Reading an antibody interface one swap at a time: UPF0235 protein GCM10011489_01620

The target is UPF0235 protein GCM10011489_01620 from Mycobacteriales, and the sequence shown may be one domain of it.

Target sequence: MAKKNTPRQNTPNPGTPNESGSKESGIPETMTVTVKPGSRKGPLVETAPDGTVTVYVREPATEGRANKAVGEVIARHLGVPKSRVSLIGGATARIKRFRID

The binder is an antibody Fv, a VH paired with a VL, with residues numbered sequentially along each chain.

Starting design: VH: DVQLQESGPSLVKPSQTLSLTCSVTGDSVGNDQWSWIRKFPGNRLEYMGYVAIDGRTSYNPSLKSRISITRDTSKNQYYLDLNSVTTEDTATYYCANDDFEYWGQGTLVTVSA VL: DIVLTQSPATLSVTPGNSVSLSCRASQSVIKFLHWYQQKSHESPRLLIKYASERASGIPSRFRGRGRGTRFRLSINSVETEDFGMYFCQQLLSDLTTFGGGTKLEIK

Backbone model:
Amino acid sequence: MAKKNTPRQNTPNPGTPNESGSKESGIPETMTVTVKPGSRKGPLVETAPDGTVTVYVREPATEGRANKAVGEVIARHLGVPKSRVSLIGGATARIKRFRID
Amino acid sequence: DVQLQESGPSLVKPSQTLSLTCSVTGDSVGNDQWSWIRKFPGNRLEYMGYVAIDGRTSYNPSLKSRISITRDTSKNQYYLDLNSVTTEDTATYYCANDDFEYWGQGTLVTVSA
Amino acid sequence: DIVLTQSPATLSVTPGNSVSLSCRASQSVIKFLHWYQQKSHESPRLLIKYASERASGIPSRFRGRGRGTRFRLSINSVETEDFGMYFCQQLLSDLTTFGGGTKLEIK
């Protein structure tokens, strides 16, 4: 049974200002995250003081499974339905870009 | 390794549409984000836009009414269409992958009467 | 838009000497800053990813540093093949932007 280890979302994703795009307080339009796949720490979101976001998932990097899991972890972290979170870039990279609709 | 190659006309008349193709090998066009960039005379680089994994696009606002980026996953290609060109659109055009590690060789397009 | 200001515009150096190129962002880009080399008639060549990570095949004489709004590219013991244009690029925002470039030329 997965346990939620992520802290409450406190700040929007820094460096991604979009005046017309933020519809909800504290929910950014896009997020750039560093992904740690195959991690027993997952599911977990860590936000560093400088705004760097790391997402840990248990799923391996193969066949896109980590990417789907990261989207779901981001959605839970933000308190939005998973259908609002889409991978827009970095499918095979450790740094990935997501859109929150 | 990913390889990208631009193709299309080198000369386009003003008011016409500039259309370029980027052919991709070593990765699937449907599995990542893909970009177009241009370099003007005088070495200024301008990001033009991208097509995302989900097929949605994002465009530089300065080009938004004139630009279209599309893809064809069956041919493993993506495309740039720039409408109503002027001589100010004379540039070398590049395609690039999501983190900009791989670029095409570039194609010079001259817009001239 | 995040504006990247590169300085100096032109840098003249004798081969064998070391140089440092500056890129300043109008707002924090954290570490999402790439560096490129572009020689005449070539495509941009990625040198440094994410402020400090050398791209594949890039010689160790190229080093990137910085975070936030201030970034530098160092080239130790410049070689004759290093002359050309150098660009920084921020990748934090949805639409990436480039700096205006620094021309590295022989003194």

Nobody has measured binding here: the structures, and every effect described below, are computed by a structure prediction model.

Step 1. Would the VH Arg56→Tyr variant, changed in CDR-H2, be a stronger or a weaker candidate for binding the target?

Result: Weaker, it seems, and by a large predicted margin; the starting design remains the template. There, VH Arg56 lies along target Arg99, an awkward pairing of like charges, but it also forms a salt bridge with target Asp101. The model offers no reliable placement for Tyr56, so its contacts can't be read. One plausible reason for the drop is that tyrosine has no positive charge to offer Asp101.

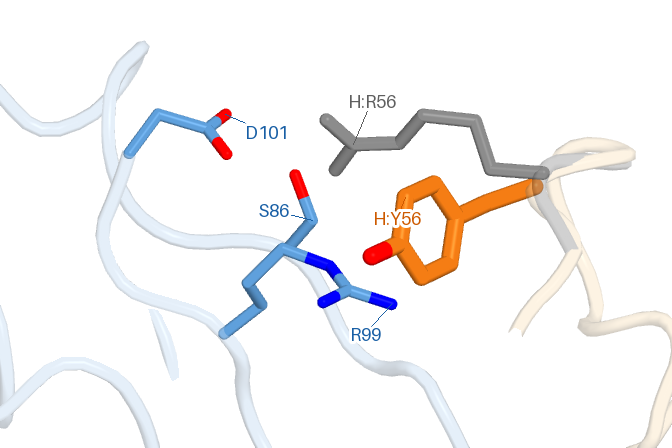
VH Arg56→Tyr, with the old side chain in gray, the new one in orange and target residues Ser86, Arg99 and Asp101 in blue; the variant is laid onto the earlier design's pose. In every panel, a dashed line is a polar contact in that particular model; the discussion ignores those that don't recur across predictions.

Step 2. Predict the direction in which VH Asp32→Asn, in CDR-H1, shifts affinity for the target.

Result: Downward; predicted affinity drops, and the template stands. The Asp32 side chain hydrogen-bonds to the backbone of target Gly90 and Ala91. Asparagine is almost the same size and can still hydrogen-bond, but it is neutral, so the lost negative charge may be what matters. The variant's own pose is too uncertain to show what replaces the old contact.

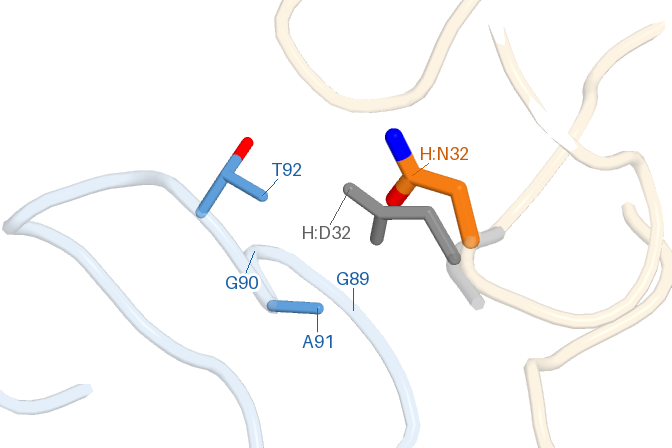
VH Asp32→Asn beside target residues Gly89, Gly90, Ala91 and Thr92.

Step 3. Is the effect of VL Lys31→Asn, in CDR-L1, on affinity positive, negative, or null?

Result: Negative, according to the prediction, so Lys31 stays. This one is puzzling. In the template, VL Lys31 sits near target Arg94, and two positive charges should repel, so a neutral asparagine might have been expected to help. The contacts don't explain why it doesn't, and the variant has no dependable pose to consult.

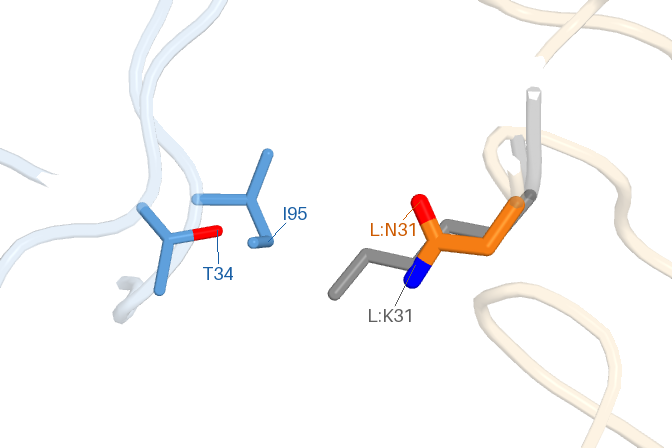
VL Lys31→Asn beside target residues Thr34 and Ile95.

Step 4. Would you expect VH Asp98→Asn, in CDR-H3, to destabilise the binder–target complex?

Result: No, the complex is likely stabilised, and the variant becomes the new template. Asp98 used its side chain to hydrogen-bond to the backbone of target Gly90. Asn98 gives that up and rests against target Gly89 instead, while the modelled pose shifts. Elsewhere, the salt bridge between VL Arg67 and target Asp50 disappears. On paper that is more lost than gained, so the listed contacts don't account for the predicted improvement.

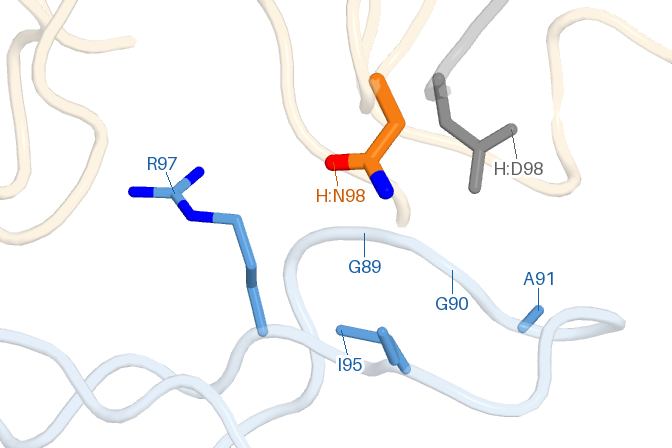
VH Asp98→Asn beside target residues Gly89, Gly90, Ala91, Ile95 and Arg97.

Step 5. Three swaps arrive together: VH Ala52→Leu in CDR-H2, VH Asn98→Gln in CDR-H3 and VL Asp94→Tyr in CDR-L3. Would this variant be a stronger or a weaker candidate for binding the target?

Result: Weaker, it seems, with a large predicted loss; none of the three is kept. In the template, VH Ala52 touches target Ile88, VH Asn98 touches Gly89, and VL Asp94 makes a salt bridge with Arg97 as well as contacting Thr30. Replacing Asp94 with tyrosine removes the charge that pairs with Arg97, which may contribute. The new pose is unreliable, though, and the blame can't be divided among the three.

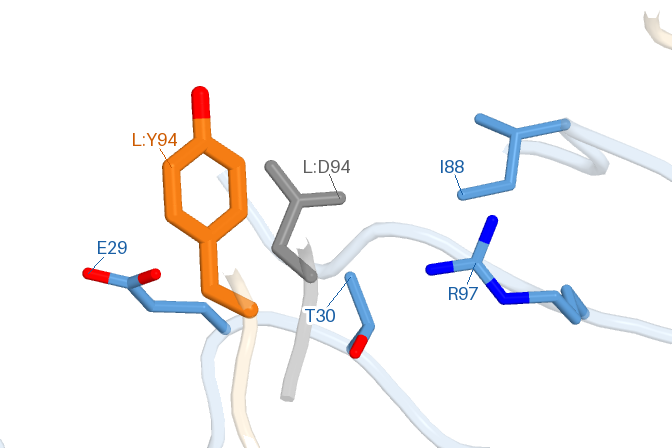
VL Asp94→Tyr beside target residues Glu29, Thr30, Ile88 and Arg97, with the variant laid onto the earlier design's pose.

Step 6. Predict the direction in which VH Tyr59→Trp, at the far end of CDR-H2, shifts affinity for the target.

Result: Upward; predicted affinity rises, and Trp59 joins the template. Tyr59 had no steady contact with the target. Trp59 now lies against target Gly15, in the loop near the start of the chain. A larger aromatic surface probably helps it reach that loop. The pose also shifts, bringing VL Phe32 against target Ile95 and restoring the VL Arg67 salt bridge with target Asp50.

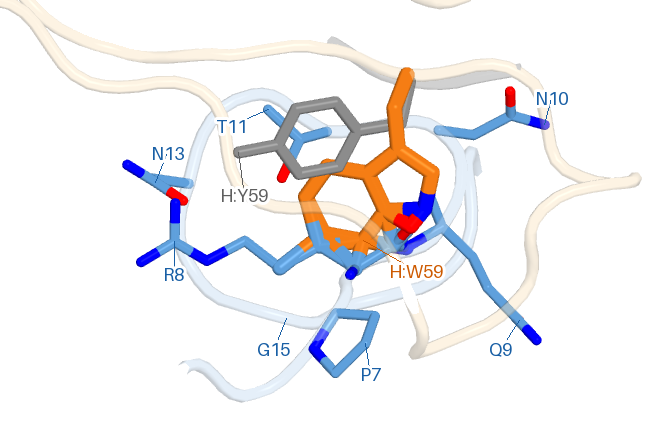
VH Tyr59→Trp beside target residues Pro7, Arg8, Gln9, Asn10, Thr11, Asn13 and Gly15, with the old binder laid onto the new pose.

Step 7. Is the effect of VL Asp94→Glu, in CDR-L3, on affinity positive, negative, or null?

Result: Negative, by the model's estimate, so Asp94 is retained. The charge is unchanged and the side chain is only slightly longer, yet the modelled contact changes completely. Asp94 makes a salt bridge with target Arg97; Glu94 loses it and merely grazes Arg99. The likely lesson is that length matters here as well as charge.

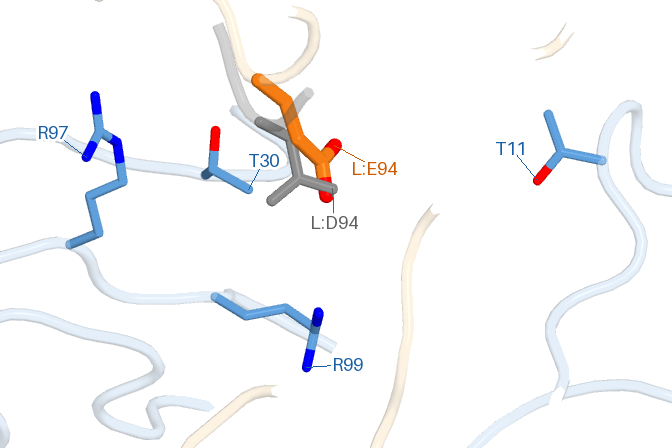
VL Asp94→Glu beside target residues Thr11, Thr30, Arg97 and Arg99.

Step 8. Would you expect VH Tyr50→Leu, in CDR-H2, to destabilise the binder–target complex?

Result: No, complex stability likely stays about the same, and with no predicted gain the template keeps Tyr50. Tyr50 covers part of target Ile88, whereas Leu50 has only a faint contact with Arg97. The pose adjusts around it: VH Asp32 and VH Gln33 pick up contacts at target Gly89, Gly90 and Ala91, while VH Asn98 loses its hold on Gly89. These gains and losses may roughly cancel.

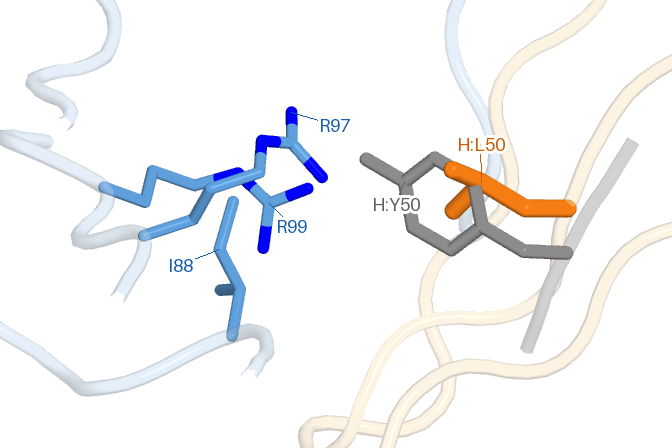
VH Tyr50→Leu beside target residues Ile88, Arg97 and Arg99.

Step 9. Would the VH Asp32→Thr variant be a stronger or a weaker candidate for binding the target?

Result: Weaker, it seems, and the predicted drop is large; Asp32 stays. Its side chain hydrogen-bonds to the backbone of target Gly90. Threonine also has a polar group, but it is shorter and uncharged, which fits the earlier hint that the negative charge matters. The variant's pose is not dependable enough to show more.

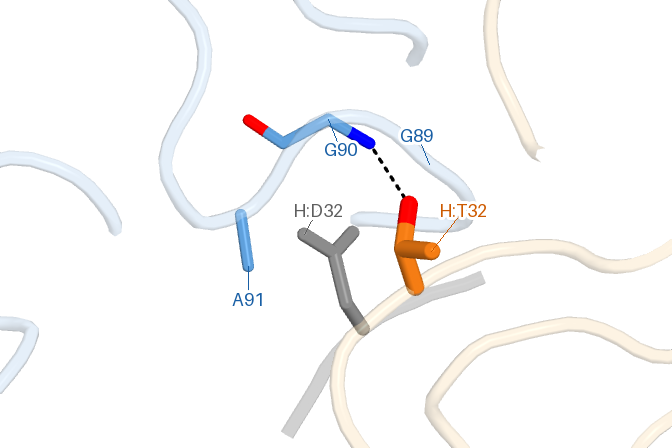
VH Asp32→Thr beside target residues Gly89, Gly90 and Ala91.

Step 10. Predict the direction in which VH Gly55→Ser, VL Phe32→Met and VL Tyr50→Phe, made together, shift affinity for the target.

Result: Downward; predicted affinity drops, and all three are left out. VH position 55, in CDR-H2, has no steady target contact before or after. VL Phe32, in CDR-L1, rests on target Thr32 and Ile95, while Met32 keeps only the Thr32 contact. VL Phe50, in CDR-L2, still touches Ile95 as Tyr50 did. The lost Phe32 contact is the visible difference, but the test doesn't isolate it.

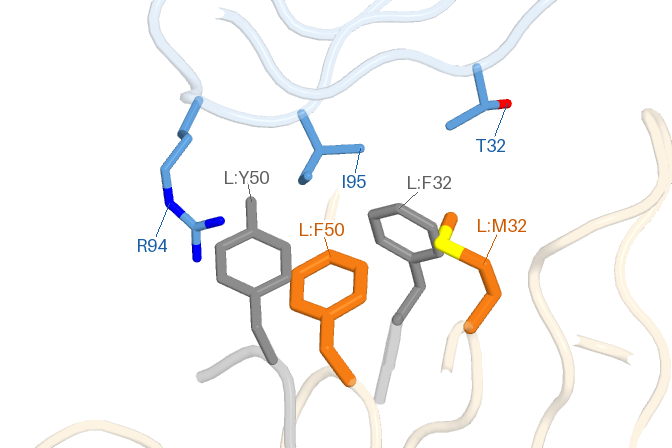
VL Phe32→Met and VL Tyr50→Phe beside target residues Thr32, Arg94 and Ile95.

Step 11. Is the effect of VH Asp32→Asn, VH Ser58→Leu and VL Lys31→Arg, combined, on affinity positive, negative, or null?

Result: Negative, with a large predicted loss, so the template is unchanged. Asn32 only brushes target Gly89 and Gly90, without the hydrogen bond that Asp32 makes to the Gly90 backbone. VH position 58, in CDR-H2, has no steady contact in either version. VL Arg31 keeps the positive charge of Lys31 but finds no steady partner. Asp32→Asn was also predicted to hurt alone, so it may contribute here; the other two shares are unknown.

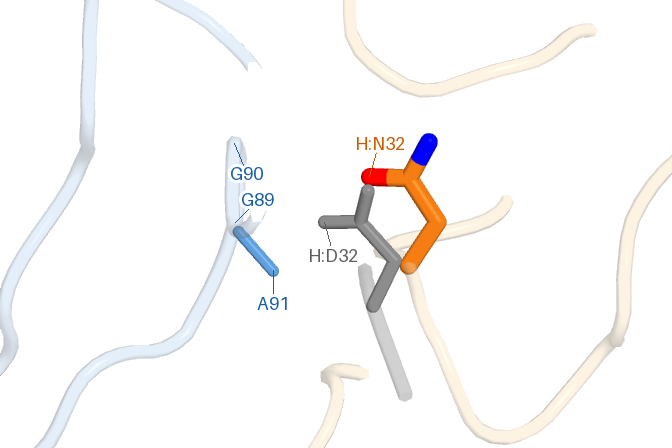
VH Asp32→Asn beside target residues Gly89, Gly90 and Ala91.

Step 12. Would you expect VH Gln33→Leu, in CDR-H1, to destabilise the binder–target complex?

Result: No, the complex is likely stabilised, and Leu33 enters the template. Gln33 hydrogen-bonds to target Arg97. Leu33 gives up that bond and settles against target Ile88 and Gly89 as the pose shifts. A greasy side chain probably suits the greasy surface of Ile88 better than a polar one.

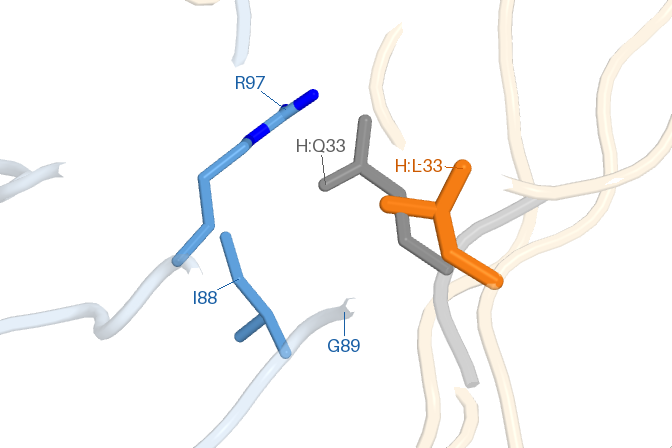
VH Gln33→Leu beside target residues Ile88, Gly89 and Arg97.

Step 13. VH Arg56→Lys, VH Asn98→Trp and VL Ile30→Gly are made together. Would this variant be a stronger or a weaker candidate for binding the target?

Result: Stronger, it seems, and all three swaps are carried forward on that prediction. Trp98 spreads over target Gly89, Gly90, Ile95, Lys96 and Arg97, and its side chain hydrogen-bonds to the Ile95 backbone. Lys56 still lies along Arg99 but loses the salt bridge with Asp101. VL Gly30 leaves only a light touch on Asp50 and Thr52. Meanwhile VH Thr57, Ser58 and Trp59 gain hydrogen bonds to target Thr16, and the VL Asp94 salt bridge with Arg97 is lost. Trp98's broad aromatic surface is the most visible gain, but the credit is shared until something separates the three.

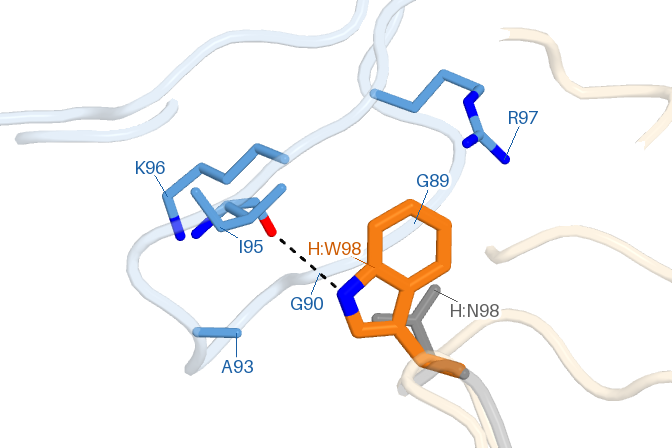
VH Asn98→Trp beside target residues Gly89, Gly90, Ala93, Ile95, Lys96 and Arg97, with the old binder laid onto the new pose.

Step 14. Predict the direction in which VH Asp32→Tyr, VL Gly30→Lys and VL Tyr50→Asp, made together, shift affinity for the target.

Result: Downward; predicted affinity drops sharply, and the template holds. The swaps remove the Asp32 side chain that hydrogen-bonds to the Gly90 backbone, and the VL Tyr50 ring that covers target Ile95. Putting a charged aspartate where a ring met a greasy residue is a plausible source of trouble. With no trustworthy pose and three changes at once, the shares can't be assigned.

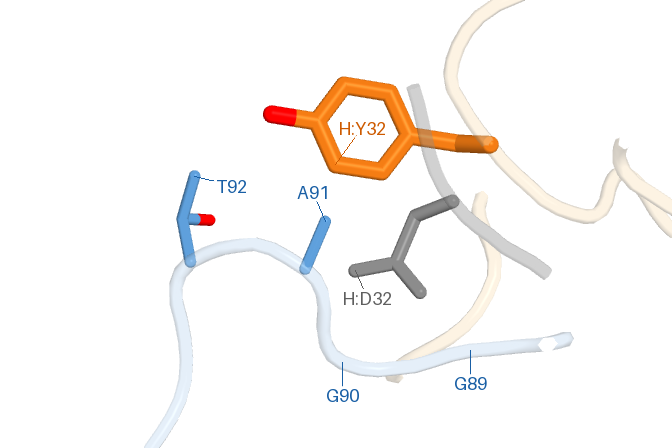
VH Asp32→Tyr beside target residues Gly89, Gly90, Ala91 and Thr92.

Step 15. Is the effect of VH Trp98→Asp, in CDR-H3, on affinity positive, negative, or null?

Result: Negative, and the predicted loss is large, so Trp98 stays. Asp98 does find polar partners: a salt bridge with target Arg97 and a side-chain hydrogen bond to the Gly90 backbone. But it gives up the wide contact across Ile95 and Lys96, and VH Asp32, Ile53 and Thr57 each lose a contact too. Here a single swap tests position 98, and the likely reason is that aspartate is too small to replace the buried aromatic surface.

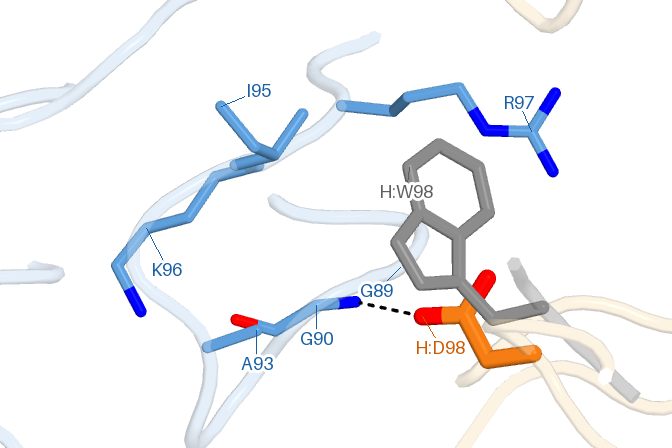
VH Trp98→Asp beside target residues Gly89, Gly90, Ala93, Ile95, Lys96 and Arg97.

The best design overall is therefore the template left standing after step 13. It carries VH Gln33→Leu, Arg56→Lys, Tyr59→Trp and Asp98→Trp, plus VL Ile30→Gly, and is predicted to bind far better than the starting design.

Final design: VH: DVQLQESGPSLVKPSQTLSLTCSVTGDSVGNDLWSWIRKFPGNRLEYMGYVAIDGKTSWNPSLKSRISITRDTSKNQYYLDLNSVTTEDTATYYCANWDFEYWGQGTLVTVSA VL: DIVLTQSPATLSVTPGNSVSLSCRASQSVGKFLHWYQQKSHESPRLLIKYASERASGIPSRFRGRGRGTRFRLSINSVETEDFGMYFCQQLLSDLTTFGGGTKLEIK

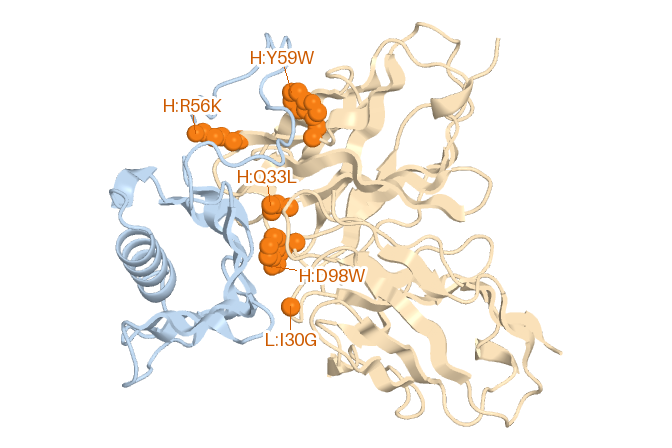
The whole final complex, with the target in pale blue, the binder in pale orange and the side chains that differ from the start as orange spheres.

What does this target want from a binder? The predictions favor a large aromatic at VH 98, where tryptophan covers the stretch from Gly89 to Arg97; aspartate there looks much poorer. They favor a greasy side chain at VH 33, against Ile88 and Gly89, and tryptophan at VH 59, which in the final model also reaches Asn13, Thr16 and Pro17.

Charge matters in particular places. VH 32 should stay aspartate, facing the Gly90 backbone: asparagine and threonine each look worse alone, and the combinations containing asparagine or tyrosine also fail. VL 94 favors aspartate over the longer glutamate, although its final contacts are with Asn18 and Arg97 without a salt bridge. At VH 56, tyrosine looks poor, while lysine is tolerated within a successful combination.

Other positions are less settled. VL Phe32 and Tyr50 both cover Ile95 and are sensible to keep, but their replacements were only tried in groups. VL Lys31 is best left alone, for reasons the contacts don't reveal. VH Tyr50 appears replaceable by leucine without clear gain or loss. The glycine at VL 30 came in with other swaps, so its own value is unknown.

What to avoid, on these predictions, is neutralising VH Asp32 or trading the broad aromatic contact at VH 98 for a small charged one, even when the small one finds a salt bridge.